Researcher: The target is a plasmid stabilization protein from Nitrospirota: MLKLKLEKSFVRKISKIIKHSSAIEDKLSKTFNLLQQDPFNPLLKTHPLAGFLKGLYSCSLTHNIRIVFKLNNDIVHLVNIGTHDEVYKKIL

The starting nanobody, numbered sequentially along its chain, is: QLQLVESGGGLVQAGGSLRLSCTASGSAAYMGWFRQGPGKEREFVAYINTSDGSTYYADSVKGRFTISRDNAKNTLYLQMNSLKSEDTAVYYCAAAKVSPSLWRVWGKGTRVTVSS

Predicted starting complex, target first:
């Protein structure tokens, strides 16, 4: 299984989300398991990002929340989370 | 549904050693130990990232305590060496499903008493 590394910015963002939603925490846990098994599992709806986000991937947490990650060897680096607009906006 | 059961607490003389165990009924991204001494607030002791095995310690226990995990048994350990009276506490196993910022799952605790 692949290793997960949560970057500090990612930890900060999910701390706010999961504090008040055990449902989102459970979805994160399931999504982390899928990412460790295969980041390209069809359930994740993973796609590469372009432009200034080139080299990163996006996968689905919910219908409106995405996770941005980077792949290095056997490590999945979790970089960002949010709505589609938030994810692309905050990296700028 | 994730449950944590601690064991291994007891009475030990200062300078002695004790090993705590915590059996988990499921998986979590992080597992750790916290403690609450008499008249004190609960404090962090150590945690482990279950995906990469990296460990983190409170300054007060660094060099004396070792956290480890047996994947096959789904069991977390805390090896406590060079025990001091200040280490007297109820020790809690805890799990964080996704982030070390939020520890939702707790065991009932195991009492450690360090006597002079």
């Amino acid at each position: 299984m692949l290793k997960l590394k949560l970057e500090k910015s990612f930890v900060r963002k999910i701390s706010k989300i999961i504090k008040h939603s055990s449902a989102i925490e459970d979805k994160l846990s399931k999504t982390f398991n899928l990412l460790q098994q295969d980041p390209f599992n069809p359930l994740l709806k993973t796609h590469p990002l372009a432009g200034f986000l080139k080299g990163l991937y996006s996968c689905s947490l919910t219908h409106n929340i995405r996770i941005v990650f980077k792949l290095n060897n056997d490590i999945v680096h979790l970089v960002n989370i949010g709505t589609h607009d938030e994810v692309y906006k905050k990296i700028l | 549904q994730l449950q944590l059961v601690e064991s291994g607490g007891g009475l030990v003389q200062a300078g002695g050693s004790l090993r705590l165990s915590c059996t988990a009924s499921g998986s979590a991204a992080y597992m750790g130990w916290f403690r609450q001494g008499p008249g004190k607030e609960r404090e962090f002791v150590a945690y482990i990232n279950t995906s990469d095995g990296s460990t983190y310690y409170a300054d007060s226990v660094k060099g004396r305590f070792t956290i480890s995990r047996d994947n096959a048994k789904n069991t977390l350990y805390l090896q406590m060496n060079s025990l001091k009276s200040e280490d007297t506490a109820v020790y809690y196993c805890a799990a964080a499903k996704v982030s070390p910022s939020l520890w939702r799952v707790w065991g009932k605790g195991t009492r450690v008493t360090v006597s002079s």

Modeller: All structures and outcomes here are computed predictions, not measurements, and real binding may differ.

Researcher: What does S to D at position 101 of the binder do?

Modeller: The predicted effect is positive, and this mutant becomes the running best. Serine only grazes target V11 and S15, and aspartate only V11, so these contacts don't explain the gain. Nearby packing rearranges: binder L102 picks up target V11 and I14, and binder V98 trades I18 and E25 for I14. Binder D52 leaves target K3.

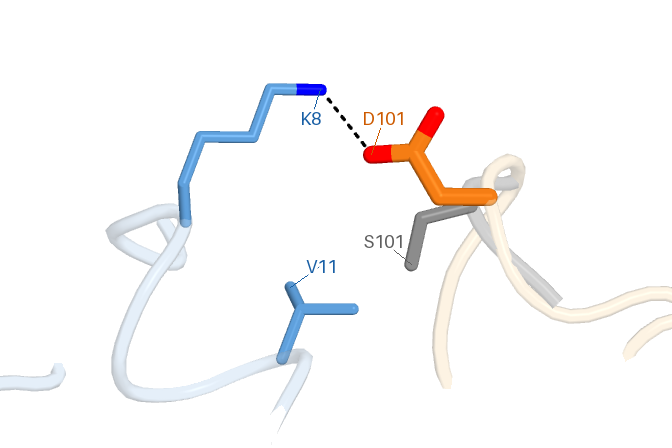
S to D at position 101 near target K8 and V11, with the old binder laid onto the new pose, old side chain gray, new orange and target residues blue. Each close-up shows one of several predicted models, with close polar atoms joined by dashes; the text goes by what most predictions agree on, which may be fewer bonds.

Researcher: What about Y to F at position 30 with L to V at position 102?

Modeller: This mutant scores above the running best and replaces it. F30 packs against target L6, where tyrosine has no steady contact. On the target helix, leucine covers V11, I14 and S15, while valine covers S15 and I18. In the shifted pose, binder N49 and S51 hydrogen-bond to the backbone of target L4, though binder R104 loses some packing. Neither mutation can take the credit alone.

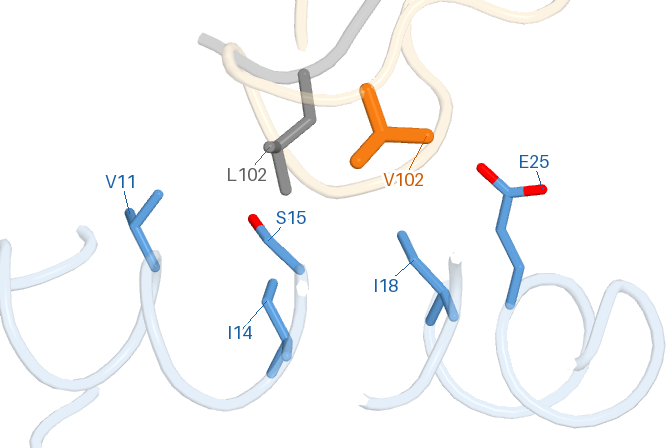
L to V at position 102, with target V11, I14, S15 and I18.

Researcher: And D to P at position 52?

Modeller: Predicted binding is weaker. Proline rests on target K3 as aspartate does, but binder N49 and S51 lose their hydrogen bonds to target L4. Its ring probably constrains the loop that presents them to the strand.

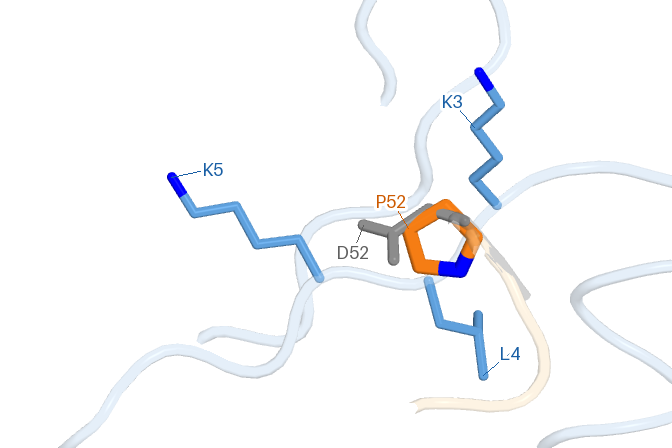
D to P at position 52, beside target K3, L4 and K5.

Researcher: How does K to G at position 97 fare?

Modeller: It scores far below the running best. Lysine lies against target E25 and forms a salt bridge with D26, whereas glycine hardly reaches the helix. Losing a positive charge at this acidic patch is a likely cause, perhaps along with a looser loop.

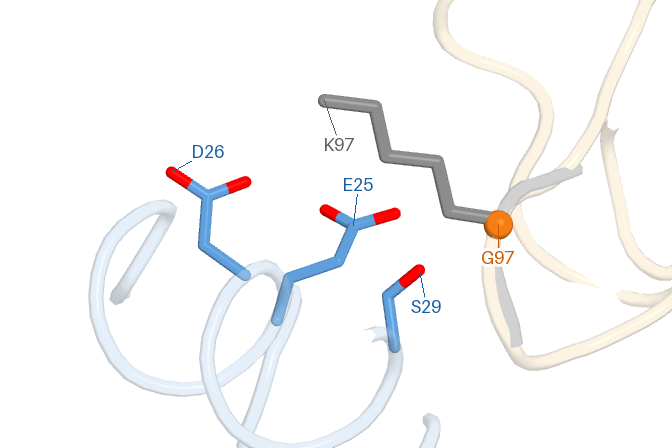
K to G at position 97, with target E25, D26 and S29.

Researcher: What happens with R to E at position 104?

Modeller: The predicted effect is strongly negative. Arginine hydrogen-bonds to the backbone of target I18 and K19 and forms a salt bridge with E25. The mutant cannot be placed reliably, but glutamate cannot donate those bonds and would be expected to repel E25.

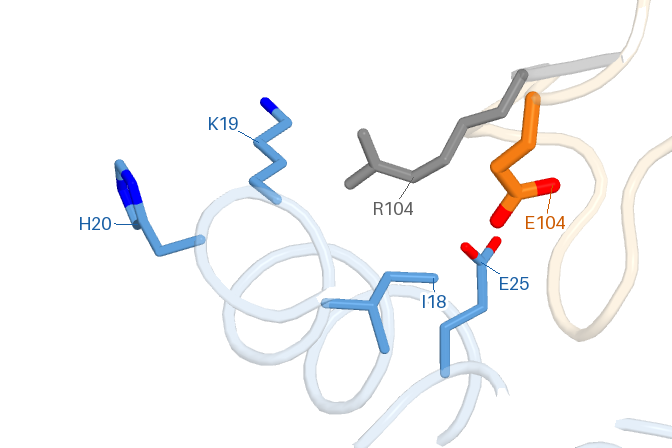
R to E at position 104, laid onto the earlier pose near target I18, K19 and E25.

Researcher: And S to E at position 51?

Modeller: The modelled interface deteriorates sharply. Serine sits against target K3 and bonds to the L4 backbone, while glutamate bonds to target Q36 instead. Binder F30, N49 and D52 also lose their strand contacts, suggesting that the longer, charged side chain disturbs a close fit.

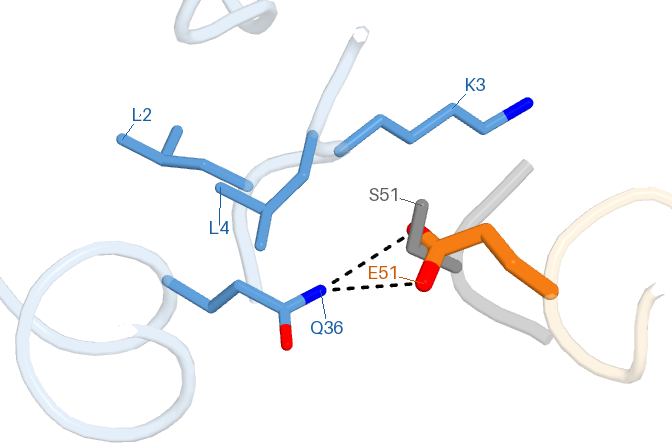
S to E at position 51, with target K3, L4 and Q36.

Researcher: What of A to N at position 29 with K to W at position 97?

Modeller: Predicted binding is much weaker, and no dependable pose emerges. Alanine only brushes target F32, while lysine supplies the salt bridge to target D26. Losing that charge would fit the glycine result, but the two mutations' effects can't be separated.

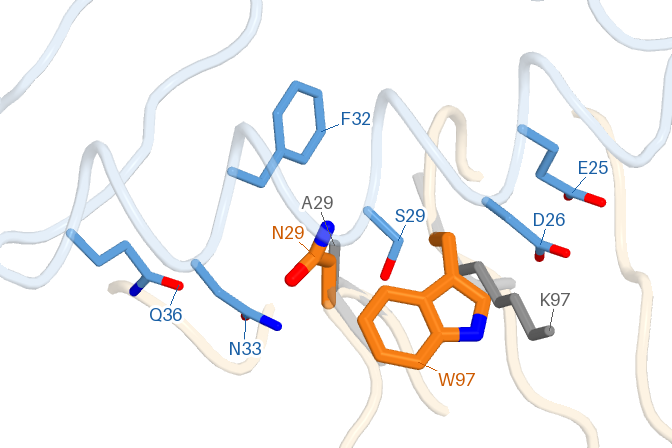
A to N at position 29 and K to W at position 97, laid onto the earlier pose near target E25, D26 and F32.

Researcher: How about F to Y at position 30 with S to N at position 51?

Modeller: The pair scores below the running best. Tyrosine loses phenylalanine's hold on target L6, and asparagine only skims target L4 and Q36, without serine's backbone bond. Binder N49 lets go of L4 too. A new hydrogen bond from binder D101 to target S15 apparently doesn't compensate.

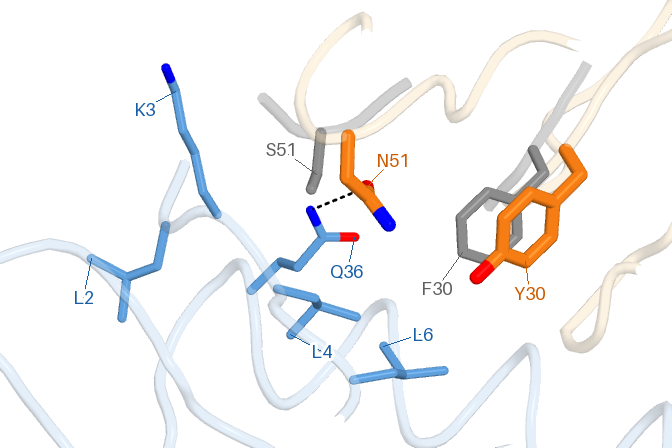
F to Y at position 30 and S to N at position 51, with target K3, L4, L6 and Q36.

Researcher: What does N to D at position 49 do?

Modeller: Its predicted effect is negative. The hydrogen bond to the target L4 backbone disappears, as does binder R104's bond to target K19. Aspartate matches asparagine in size but lacks its amide hydrogens, so this position probably needs a donor.

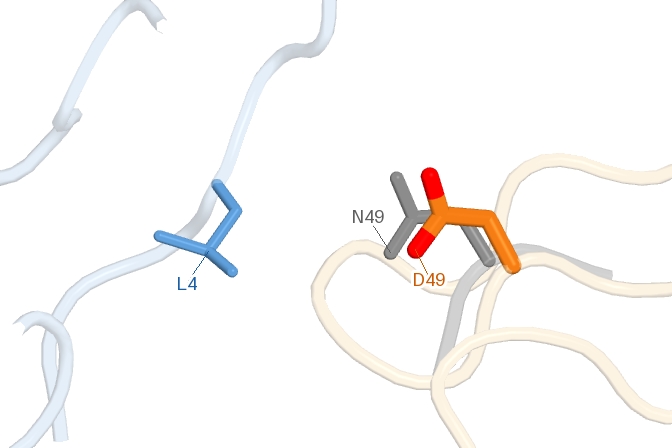
N to D at position 49, beside target L4.

Researcher: And N to W at position 49?

Modeller: That mutant scores far below the running best. Tryptophan lies against target L4 and L6, but the backbone bond is gone and binder S51 leaves target K3. Hydrophobic bulk seems a poor substitute for a hydrogen bond here.

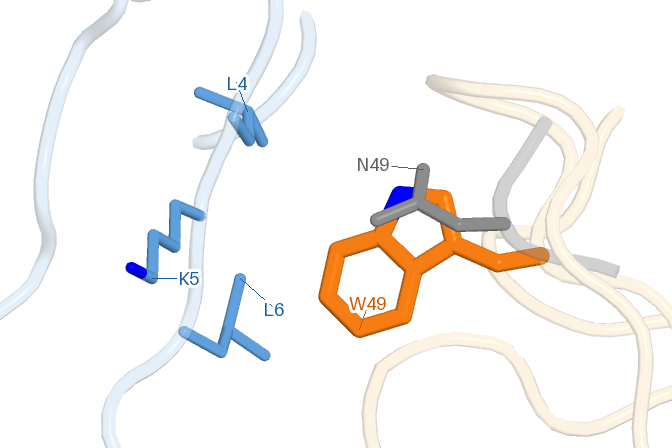
N to W at position 49, with target L4, K5 and L6.

Researcher: What about F to Y at position 30 alone?

Modeller: Predicted binding is much weaker. The ring now scarcely meets target L6, and binder N49, S51 and D52 lose contacts along the strand. The added hydroxyl is probably costly to bury against leucine. The contacts don't explain why the penalty is milder when asparagine also occupies position 51.

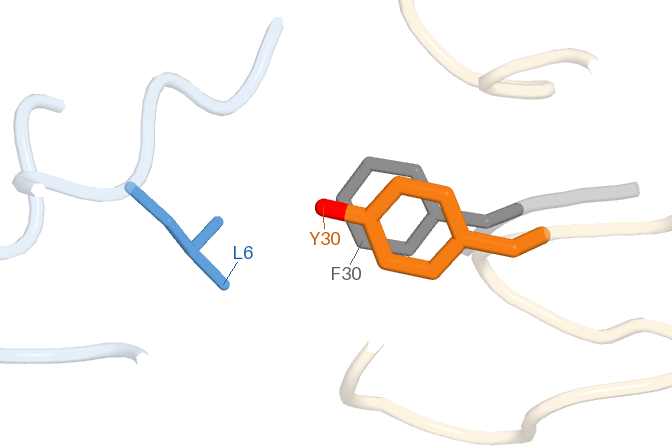
F to Y at position 30, beside target L6.

Researcher: How does S to D at position 99 fare with R to Q at position 104?

Modeller: The predicted effect is strongly negative, leaving the binder's placement uncertain. In the running best, S99 touches target I14 and hydrogen-bonds to S15. Aspartate would put a charge beside that isoleucine, and glutamine would give up arginine's salt bridge to target E25. Either could be responsible.

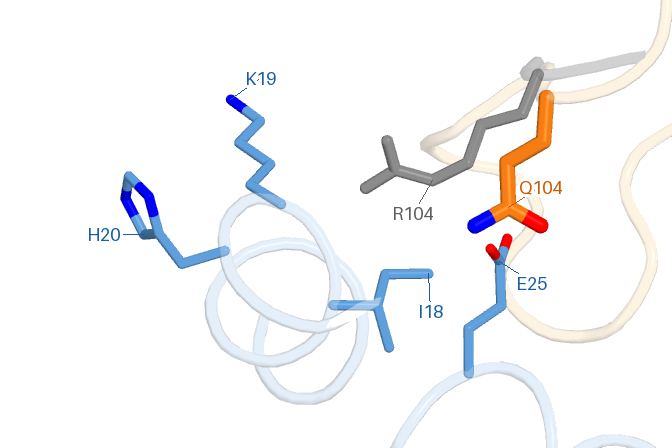
R to Q at position 104, laid onto the earlier pose near target I18, K19 and E25.

Researcher: And V to D at position 102?

Modeller: It scores far below the running best, with no trustworthy pose. Valine nestles against target S15 and I18. A carboxylate there would presumably have to shed water against a largely nonpolar surface.

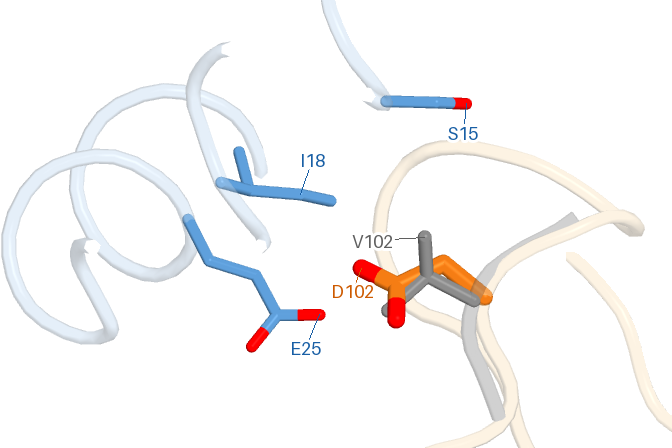
V to D at position 102, laid onto the earlier pose near target S15, I18 and E25.

Researcher: What comes of D to Y at position 52 with S to V at position 99?

Modeller: The modelled interface deteriorates badly. Tyrosine keeps the contact with target K3. Valine keeps target I14 and adds V11, but cannot make serine's hydrogen bond to S15. Binder F30, N49 and S51 all lose strand contacts, and the damage can't be assigned to one mutation.

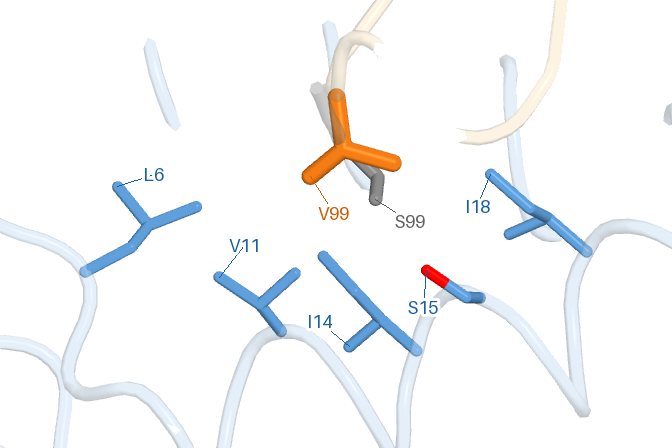
S to V at position 99, with target V11, I14 and S15.

Researcher: How about D to L at position 52?

Modeller: Predicted binding is stronger, making this the running best. Aspartate meets only target K3, while leucine also reaches K5 and I75, with nothing lost elsewhere. Lysines carry their charge on long hydrocarbon stems, which together with the isoleucine probably offer leucine a nonpolar surface.

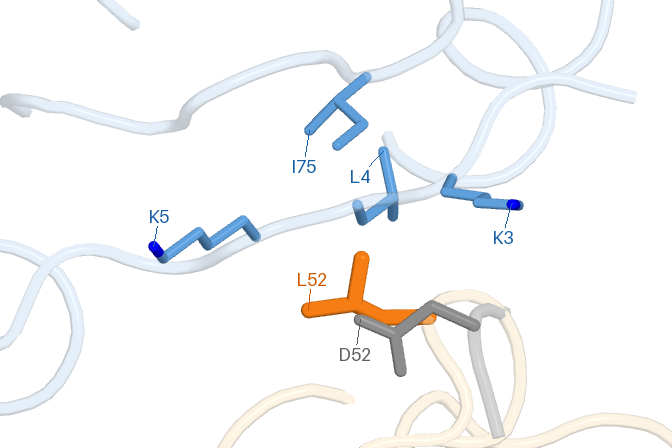
D to L at position 52, with target K3, K5 and I75.

Researcher: And F to V at position 30 with S to A at position 99?

Modeller: This mutant scores far below the running best and can't be positioned with confidence. Valine may be too short to reach target L6 as phenylalanine does, and alanine lacks the hydroxyl that bonds to target S15. Their separate shares are unknown.

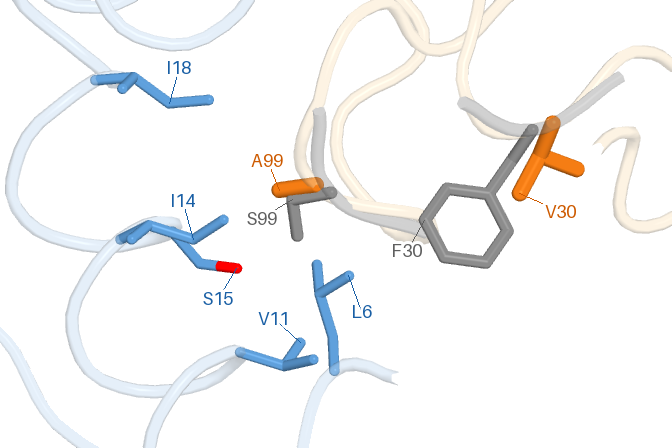
F to V at position 30 and S to A at position 99, laid onto the earlier pose near target L6, I14 and S15.

Researcher: Which design is best overall?

Modeller: The one carrying F30, L52, D101 and V102, which scores far above the start: QLQLVESGGGLVQAGGSLRLSCTASGSAAFMGWFRQGPGKEREFVAYINTSLGSTYYADSVKGRFTISRDNAKNTLYLQMNSLKSEDTAVYYCAAAKVSPDVWRVWGKGTRVTVSS

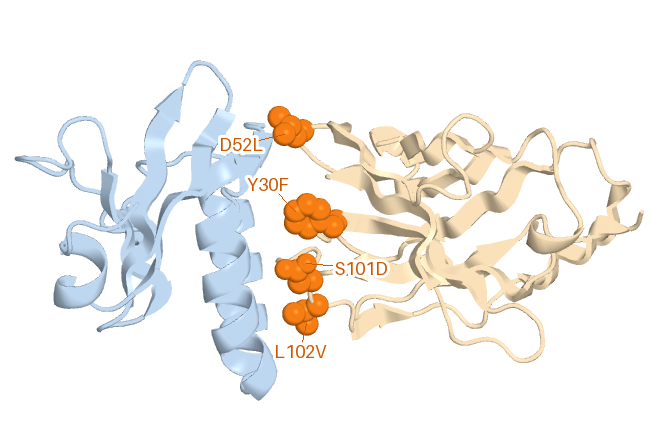
The final complex, with the target pale blue, the binder pale orange and side chains that differ from the start as orange spheres.

Researcher: What does this target want from a binder?

Modeller: Along the target strand, the predictions favor phenylalanine at binder position 30 against L6, asparagine at 49 and a small serine at 51 bonding to the L4 backbone, and leucine at 52 across K3, K5 and I75.

On the target helices, they favor nonpolar packing from binder V98, P100 and V102, with S99 bonding to target S15, although 98 and 100 are never varied and 99 never alone. Positive side chains suit the acidic patch, pairing binder K97 with target D26 and binder R104 with target E25. Aspartate is preferred to serine at 101, for unclear reasons.

They disfavor acidic side chains at binder positions 49, 51, 102 and 104, loss of the lysine at 97, tyrosine at 30, bulk at 49 and proline at 52. New contacts elsewhere don't appear to repay the loss of hydrogen bonds to the target strand's backbone.